Client: Which surface of the target does this minibinder cover?

Consultant: It is modelled against a patch of loops and flanking helices on the 16S rRNA aminocarboxypropyltransferase of Methanocaldococcus jannaschii. Every structure and binding outcome here is computed rather than measured.

Client: The target sequence is: MITMPKLFIYHANQCNPKKCTSLKMAKMNKAILLKNPYKVPKNSLILNPYAEKALSPEDKEIVEKFGITALDCSWKEAELMFKKFKFKNQRSLPFLVACNPINYGKPCMLSTLEAFIAALYITNFKDEAWDLTSCFKWAETFIKVNYELLERYSNAKNSMEVVEIQQDFLRK

The 63-residue starting binder is: QSEREAIREKLAELRKRWPGSAKYQMFVSLYELDRRDPERWEEWAPDVLEFLRRLIRYYEARR

Call the best design so far the template. Trial 1 changes binder lysine 23 to valine and serine 29 to leucine in helix 2, and tryptophan 44 to leucine in helix 3. Does predicted binding survive?

Consultant: The start has no reliable placement, so the old contacts are unknown. The variant is predicted to fare just as poorly, and the template stays.

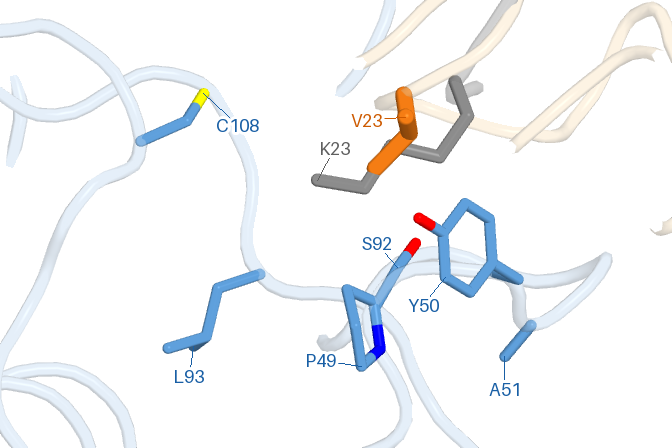
Binder lysine 23 (gray) to valine (orange), with target residues including Tyr50, Ser92 and Cys108 (blue). In every panel, a dashed line is a polar contact in that particular model; some don't hold up in repeat predictions, and the text doesn't count them.

Client: Trial 2 changes tryptophan 18 to histidine, in a binder loop. Tag it better, worse or tie.

Consultant: A predicted tie. Neither version docks convincingly, so tryptophan stays.

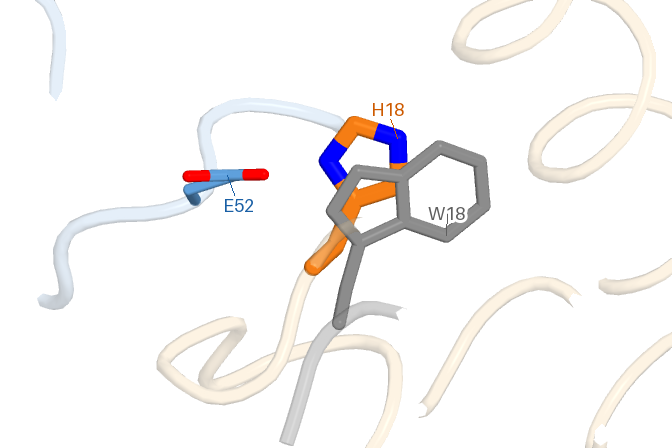
Binder tryptophan 18 to histidine, with target Glu52.

Client: Trial 3 changes lysine 23 to alanine and methionine 26 to tyrosine in helix 2, and proline 46 to glutamate in helix 3. Is affinity expected to increase?

Consultant: No change is expected. Removing a proline can steady a helix, but this binder still finds no definite position, and the mutations are dropped.

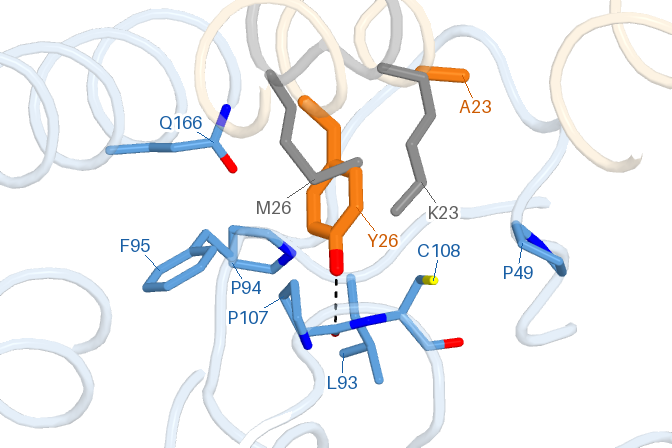
Binder methionine 26 to tyrosine and lysine 23 to alanine, with target Pro49, Phe95 and Cys108.

Client: Trial 4 changes glutamine 25 to threonine in helix 2, and leucine 55 to methionine and arginine 57 to leucine in helix 3. Stronger or weaker?

Consultant: Neither; it is predicted to be as poor as the template. Its greasier helix 3 yields no trustworthy interface, and nothing carries forward.

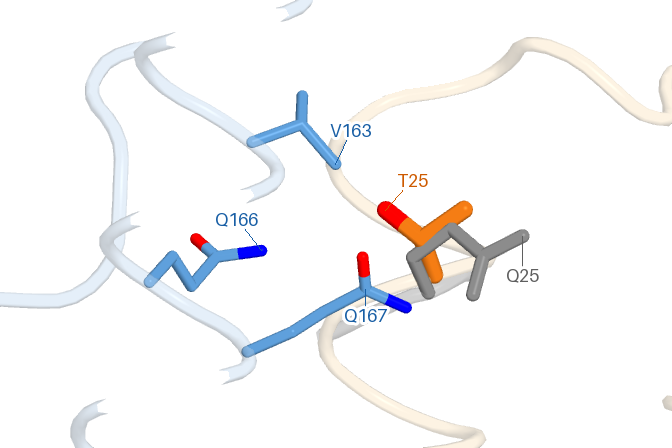
Binder glutamine 25 to threonine, with target Val163, Gln166 and Gln167.

Client: Trial 5 changes arginine 54 to lysine in helix 3. My colleague thinks it binds more poorly. Do you?

Consultant: No, predicted binding is comparably poor. The positive charge remains, the placement is still unresolved, and the template stands.

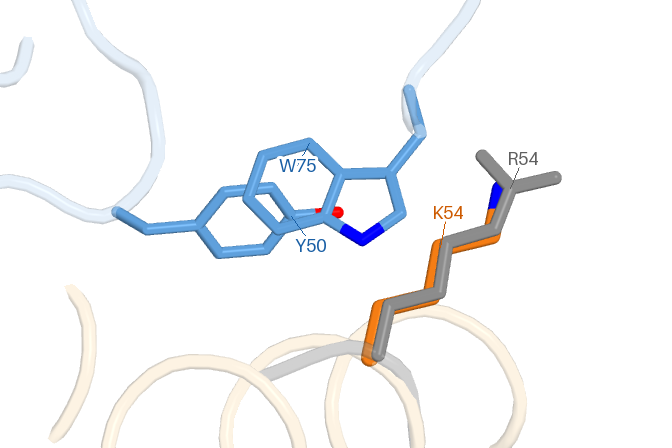
Binder arginine 54 to lysine, with target Tyr50 and Trp75.

Client: Trial 6 changes lysine 23 to proline in helix 2 and tyrosine 59 to arginine in helix 3. Does binding survive intact?

Consultant: Yes, and the prediction improves slightly, so both enter the template. Docking remains too uncertain for contacts to explain it. Proline may suit the first turn of helix 2, but either mutation could be responsible.

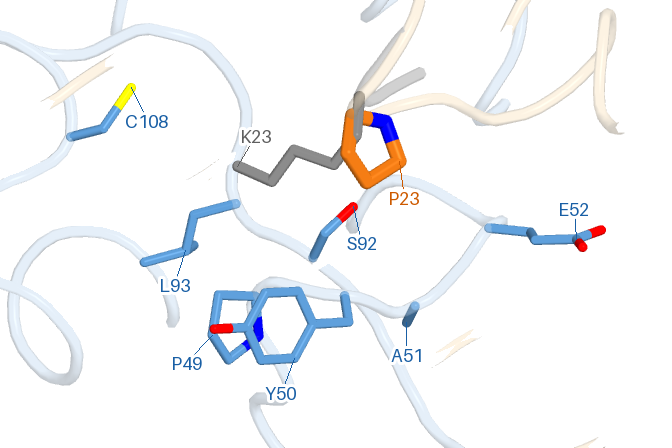
Binder lysine 23 to proline, with target Tyr50, Ala51 and Glu52.

Client: Trial 7 changes proline 23 to isoleucine, plus tryptophan 44 to glutamate and tyrosine 58 to methionine in helix 3. Better, worse or tie?

Consultant: Worse, by prediction, so the template holds. The proline and two aromatic rings go together, and without dependable contacts I cannot divide the blame.

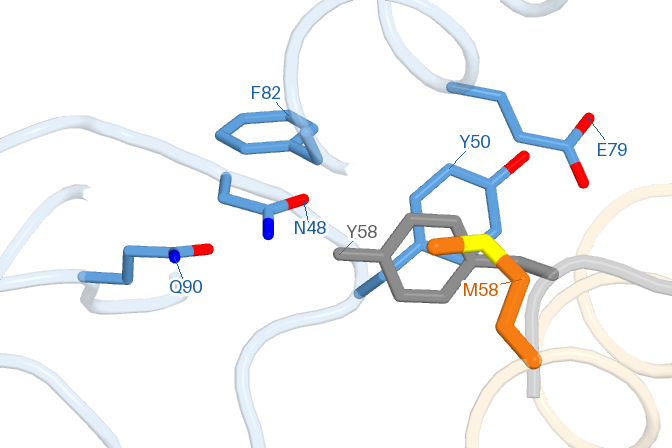
Binder tyrosine 58 to methionine, with target Asn48, Tyr50 and Phe82.

Client: Trial 8 changes only proline 23 to tyrosine. Should I expect higher affinity?

Consultant: No; a decrease is expected, and proline stays. Its rigid backbone may help the start of the helix, though no credible interface confirms that.

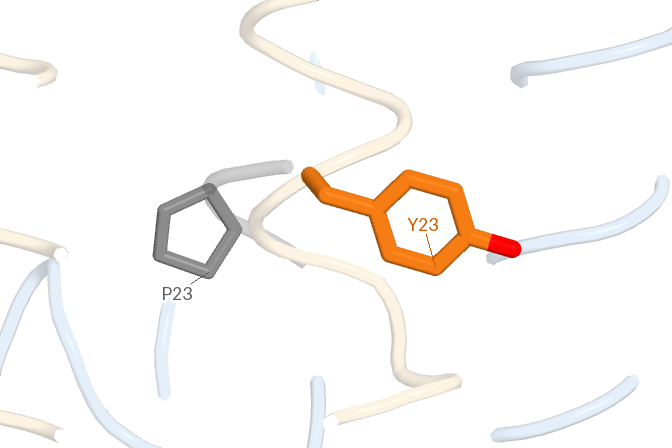
Binder proline 23 to tyrosine, with the old binder laid onto the new pose and no target residue close enough to draw.

Client: Trial 9 changes serine 21 to asparagine, in the loop before helix 2. Is that a stronger or weaker binder?

Consultant: Neither, as modelled. Exchanging these small polar residues leaves the docking unsettled, and serine is retained.

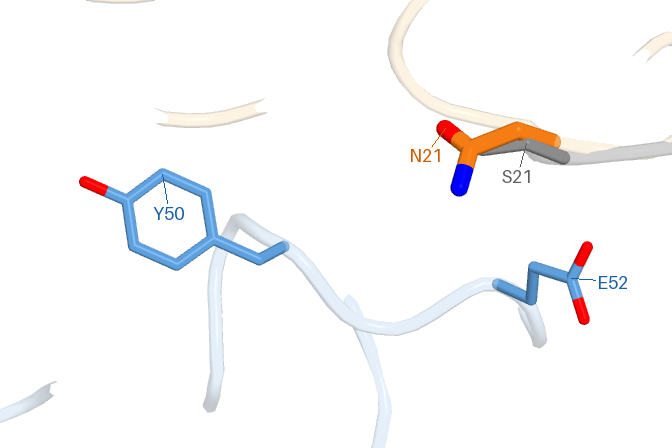
Binder serine 21 to asparagine, with target Tyr50 and Glu52.

Client: Trial 10 changes binder proline 23 to tryptophan, serine 29 to asparagine and arginine 57 to histidine. Is my colleague right to suspect poorer binding?

Consultant: No, computed binding is comparable, and the template stays. There are still no firm contacts to interpret. The other mutations might offset losing proline, so I cannot say that bulk at 23 always hurts.

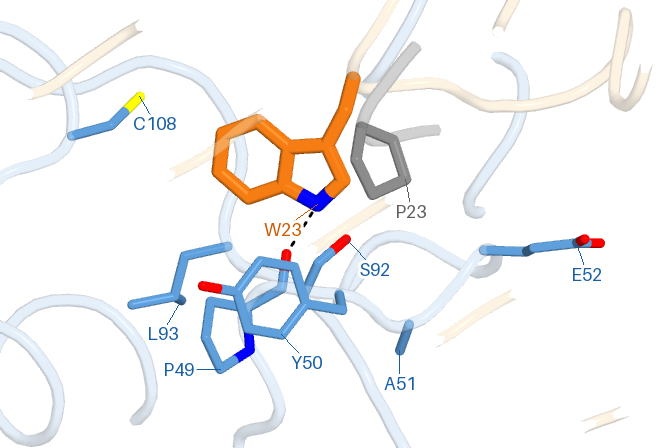
Binder proline 23 to tryptophan, with target Tyr50, Leu93 and Cys108.

Client: Trial 11 changes leucine 55 to methionine in helix 3, this time alone. Does binding come through intact?

Consultant: No, it is predicted to weaken, so leucine stays. A more flexible chain may pack less well, though the uncertain placement cannot show it. The tie in trial 4 involved other mutations and a template with perhaps little to lose.

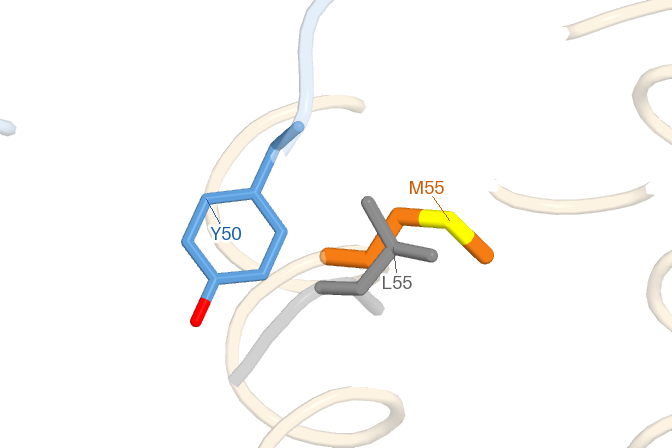
Binder leucine 55 to methionine, with target Tyr50.

Client: Trial 12 changes glutamine 25 to leucine and leucine 33 to phenylalanine in helix 2, and arginine 62 to methionine in helix 3. How would you tag it?

Consultant: The old residues have no assignable partners. The predicted tag is better, and all three join the template.

The binder now takes a definite position. Its Leu25 rests on target Val163 and hydrogen-bonds through its backbone to Gln167, while its Phe33 just grazes target Leu170. Its Met62 lies against target Glu79, Phe82 and Lys83. Methionine plausibly suits that aromatic ring and the carbon stems of the charged residues, but no mutation is isolated here.

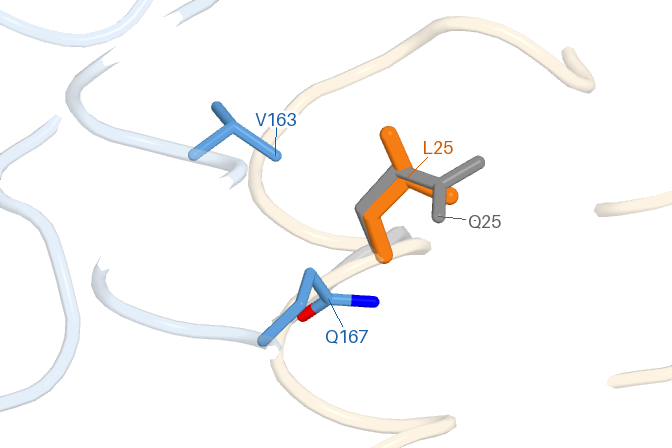
Binder glutamine 25 to leucine, with target Val163 and Gln167.

Client: Trial 13 changes alanine 22 to tyrosine in helix 2. Is an affinity increase expected?

Consultant: The alanine touches target Ala54 and shares a backbone-to-backbone hydrogen bond with Glu52. No; the prediction is probably a decrease, so alanine stays.

Tyrosine reaches target Glu52, Ala54, Ser92 and Val163 and hydrogen-bonds to Gln166, but the backbone bond disappears. Binder Pro23 also leaves target Tyr50, and binder Met26 leaves Phe95. Despite gains elsewhere, including a salt bridge from binder Glu32 to target Arg171, the large ring may lever the helix out of its seat.

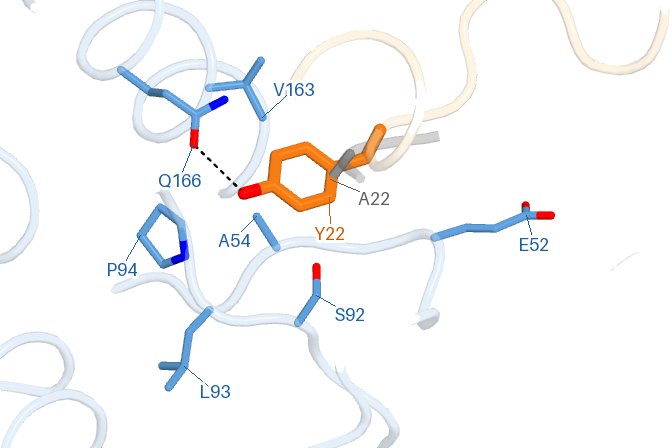
Binder alanine 22 to tyrosine, with target Glu52, Ala54 and Gln166.

Client: Trial 14 changes leucine 30 to tyrosine in helix 2. Stronger or weaker than the template?

Consultant: The leucine sits against target Phe95 and Leu170. The variant is predicted to be about on par, and is not kept.

Tyrosine holds the same partners, suggesting that this hydrophobic patch accepts either side chain. Shifts elsewhere may cancel: for example, binder Phe27 gains target Cys108, while binder Arg59 loses its salt bridge to Glu52.

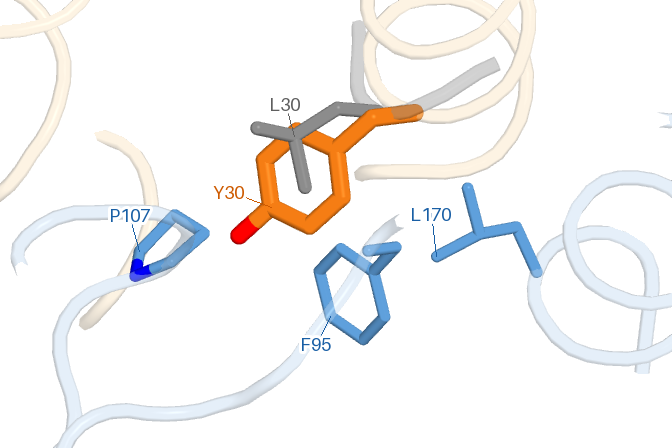
Binder leucine 30 to tyrosine, with target Phe95, Pro107 and Leu170.

Client: Trial 15 changes binder leucine 25 to glutamine, serine 29 to aspartate and arginine 59 to tyrosine. My colleague expects poorer binding. Your opinion?

Consultant: Beforehand, Leu25 meets target Val163 and Gln167, and Ser29 hydrogen-bonds to target Gln167 and touches Leu170. Arg59 pairs with target Glu52 and bonds to the Tyr50 backbone. The variant is predicted to bind more strongly, and becomes the template.

Gln25 keeps Val163 but loses the bond to Gln167. Asp29 hydrogen-bonds to target Gln166 and leans on Gln167 and Leu170. Tyr59 still bonds to the Tyr50 backbone and lies against Glu52, so the salt bridge appears dispensable. Which mutation drives the gain is unclear.

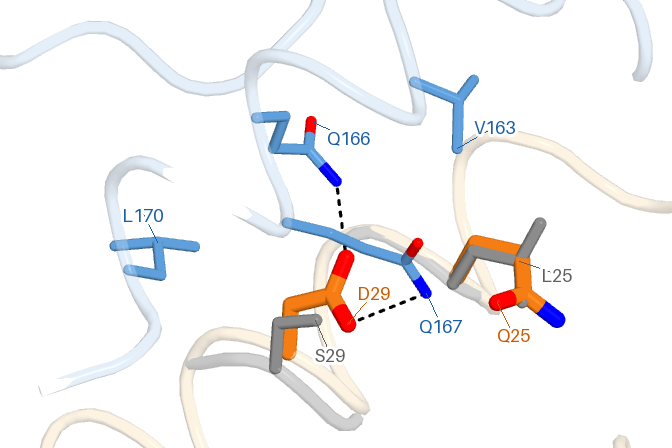
Binder serine 29 to aspartate and leucine 25 to glutamine, with target Val163, Gln166, Gln167 and Leu170.

Client: Trial 16 changes binder aspartate 29 to serine, replacing the side chain that bonds to target Gln166 and touches Gln167 and Leu170. Does binding survive?

Consultant: Yes, and it is predicted to improve greatly, so serine is kept. It touches only target Leu170. My inference is that stripping water from a charged carboxylate beside that leucine costs more than the hydrogen bond repays. Leucine and asparagine at 29 appear only in combinations without clear docking, so they say little.

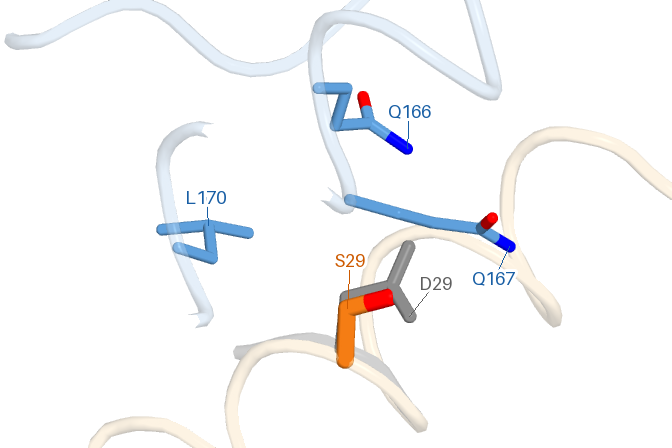
Binder aspartate 29 to serine, with target Gln166, Gln167 and Leu170.

Client: Which design is best overall?

Consultant: The design from trial 16: QSEREAIREKLAELRKRWPGSAPYQMFVSLYEFDRRDPERWEEWAPDVLEFLRRLIRYYEAMR

It is predicted to bind far better than the start, with moderate confidence in its interface. Its net mutations are lysine 23 to proline, leucine 33 to phenylalanine and arginine 62 to methionine.

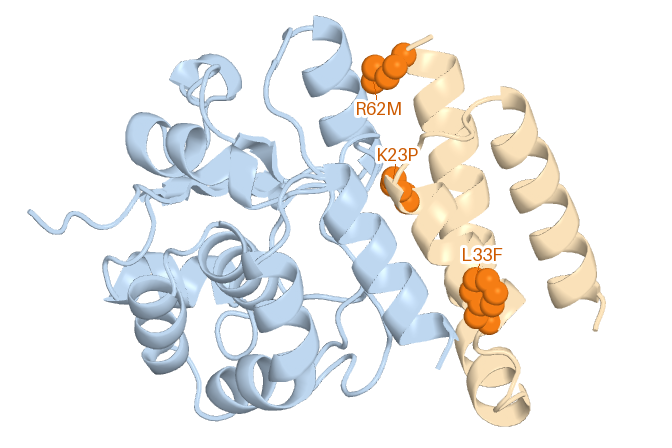
The final complex, with the target pale blue, the binder pale orange and side chains that differ from the start as orange spheres.

Client: What does this target want from a binder?

Consultant: Along helix 2, the predictions favor a compact beginning: small Ala22 bonded to the backbone of target Glu52, and Pro23 against target Tyr50 and Ala51. Hydrophobic Met26 and Leu30 cover target Phe95, with tyrosine tolerated at 30. Small, neutral Ser29 meets target Leu170, and Phe33 rests on target Arg171. Just beyond, binder Arg36 hydrogen-bonds to the target's C-terminal backbone.

On helix 3, the favored design surrounds target Tyr50 with the aromatic and hydrophobic Phe51, Leu55, Tyr58 and Tyr59. Its Arg54 and Arg57 lie on target Trp75, Met62 on Phe82 and Trp44 on Pro107, while its Asp47 forms a salt bridge with target Lys106. Most of these positions are not tested singly.

The predictions disfavor aspartate at 29, tyrosine at 23, methionine at 55 and probably tyrosine at 22. An added hydrogen bond or salt bridge is not enough reason to keep a mutation.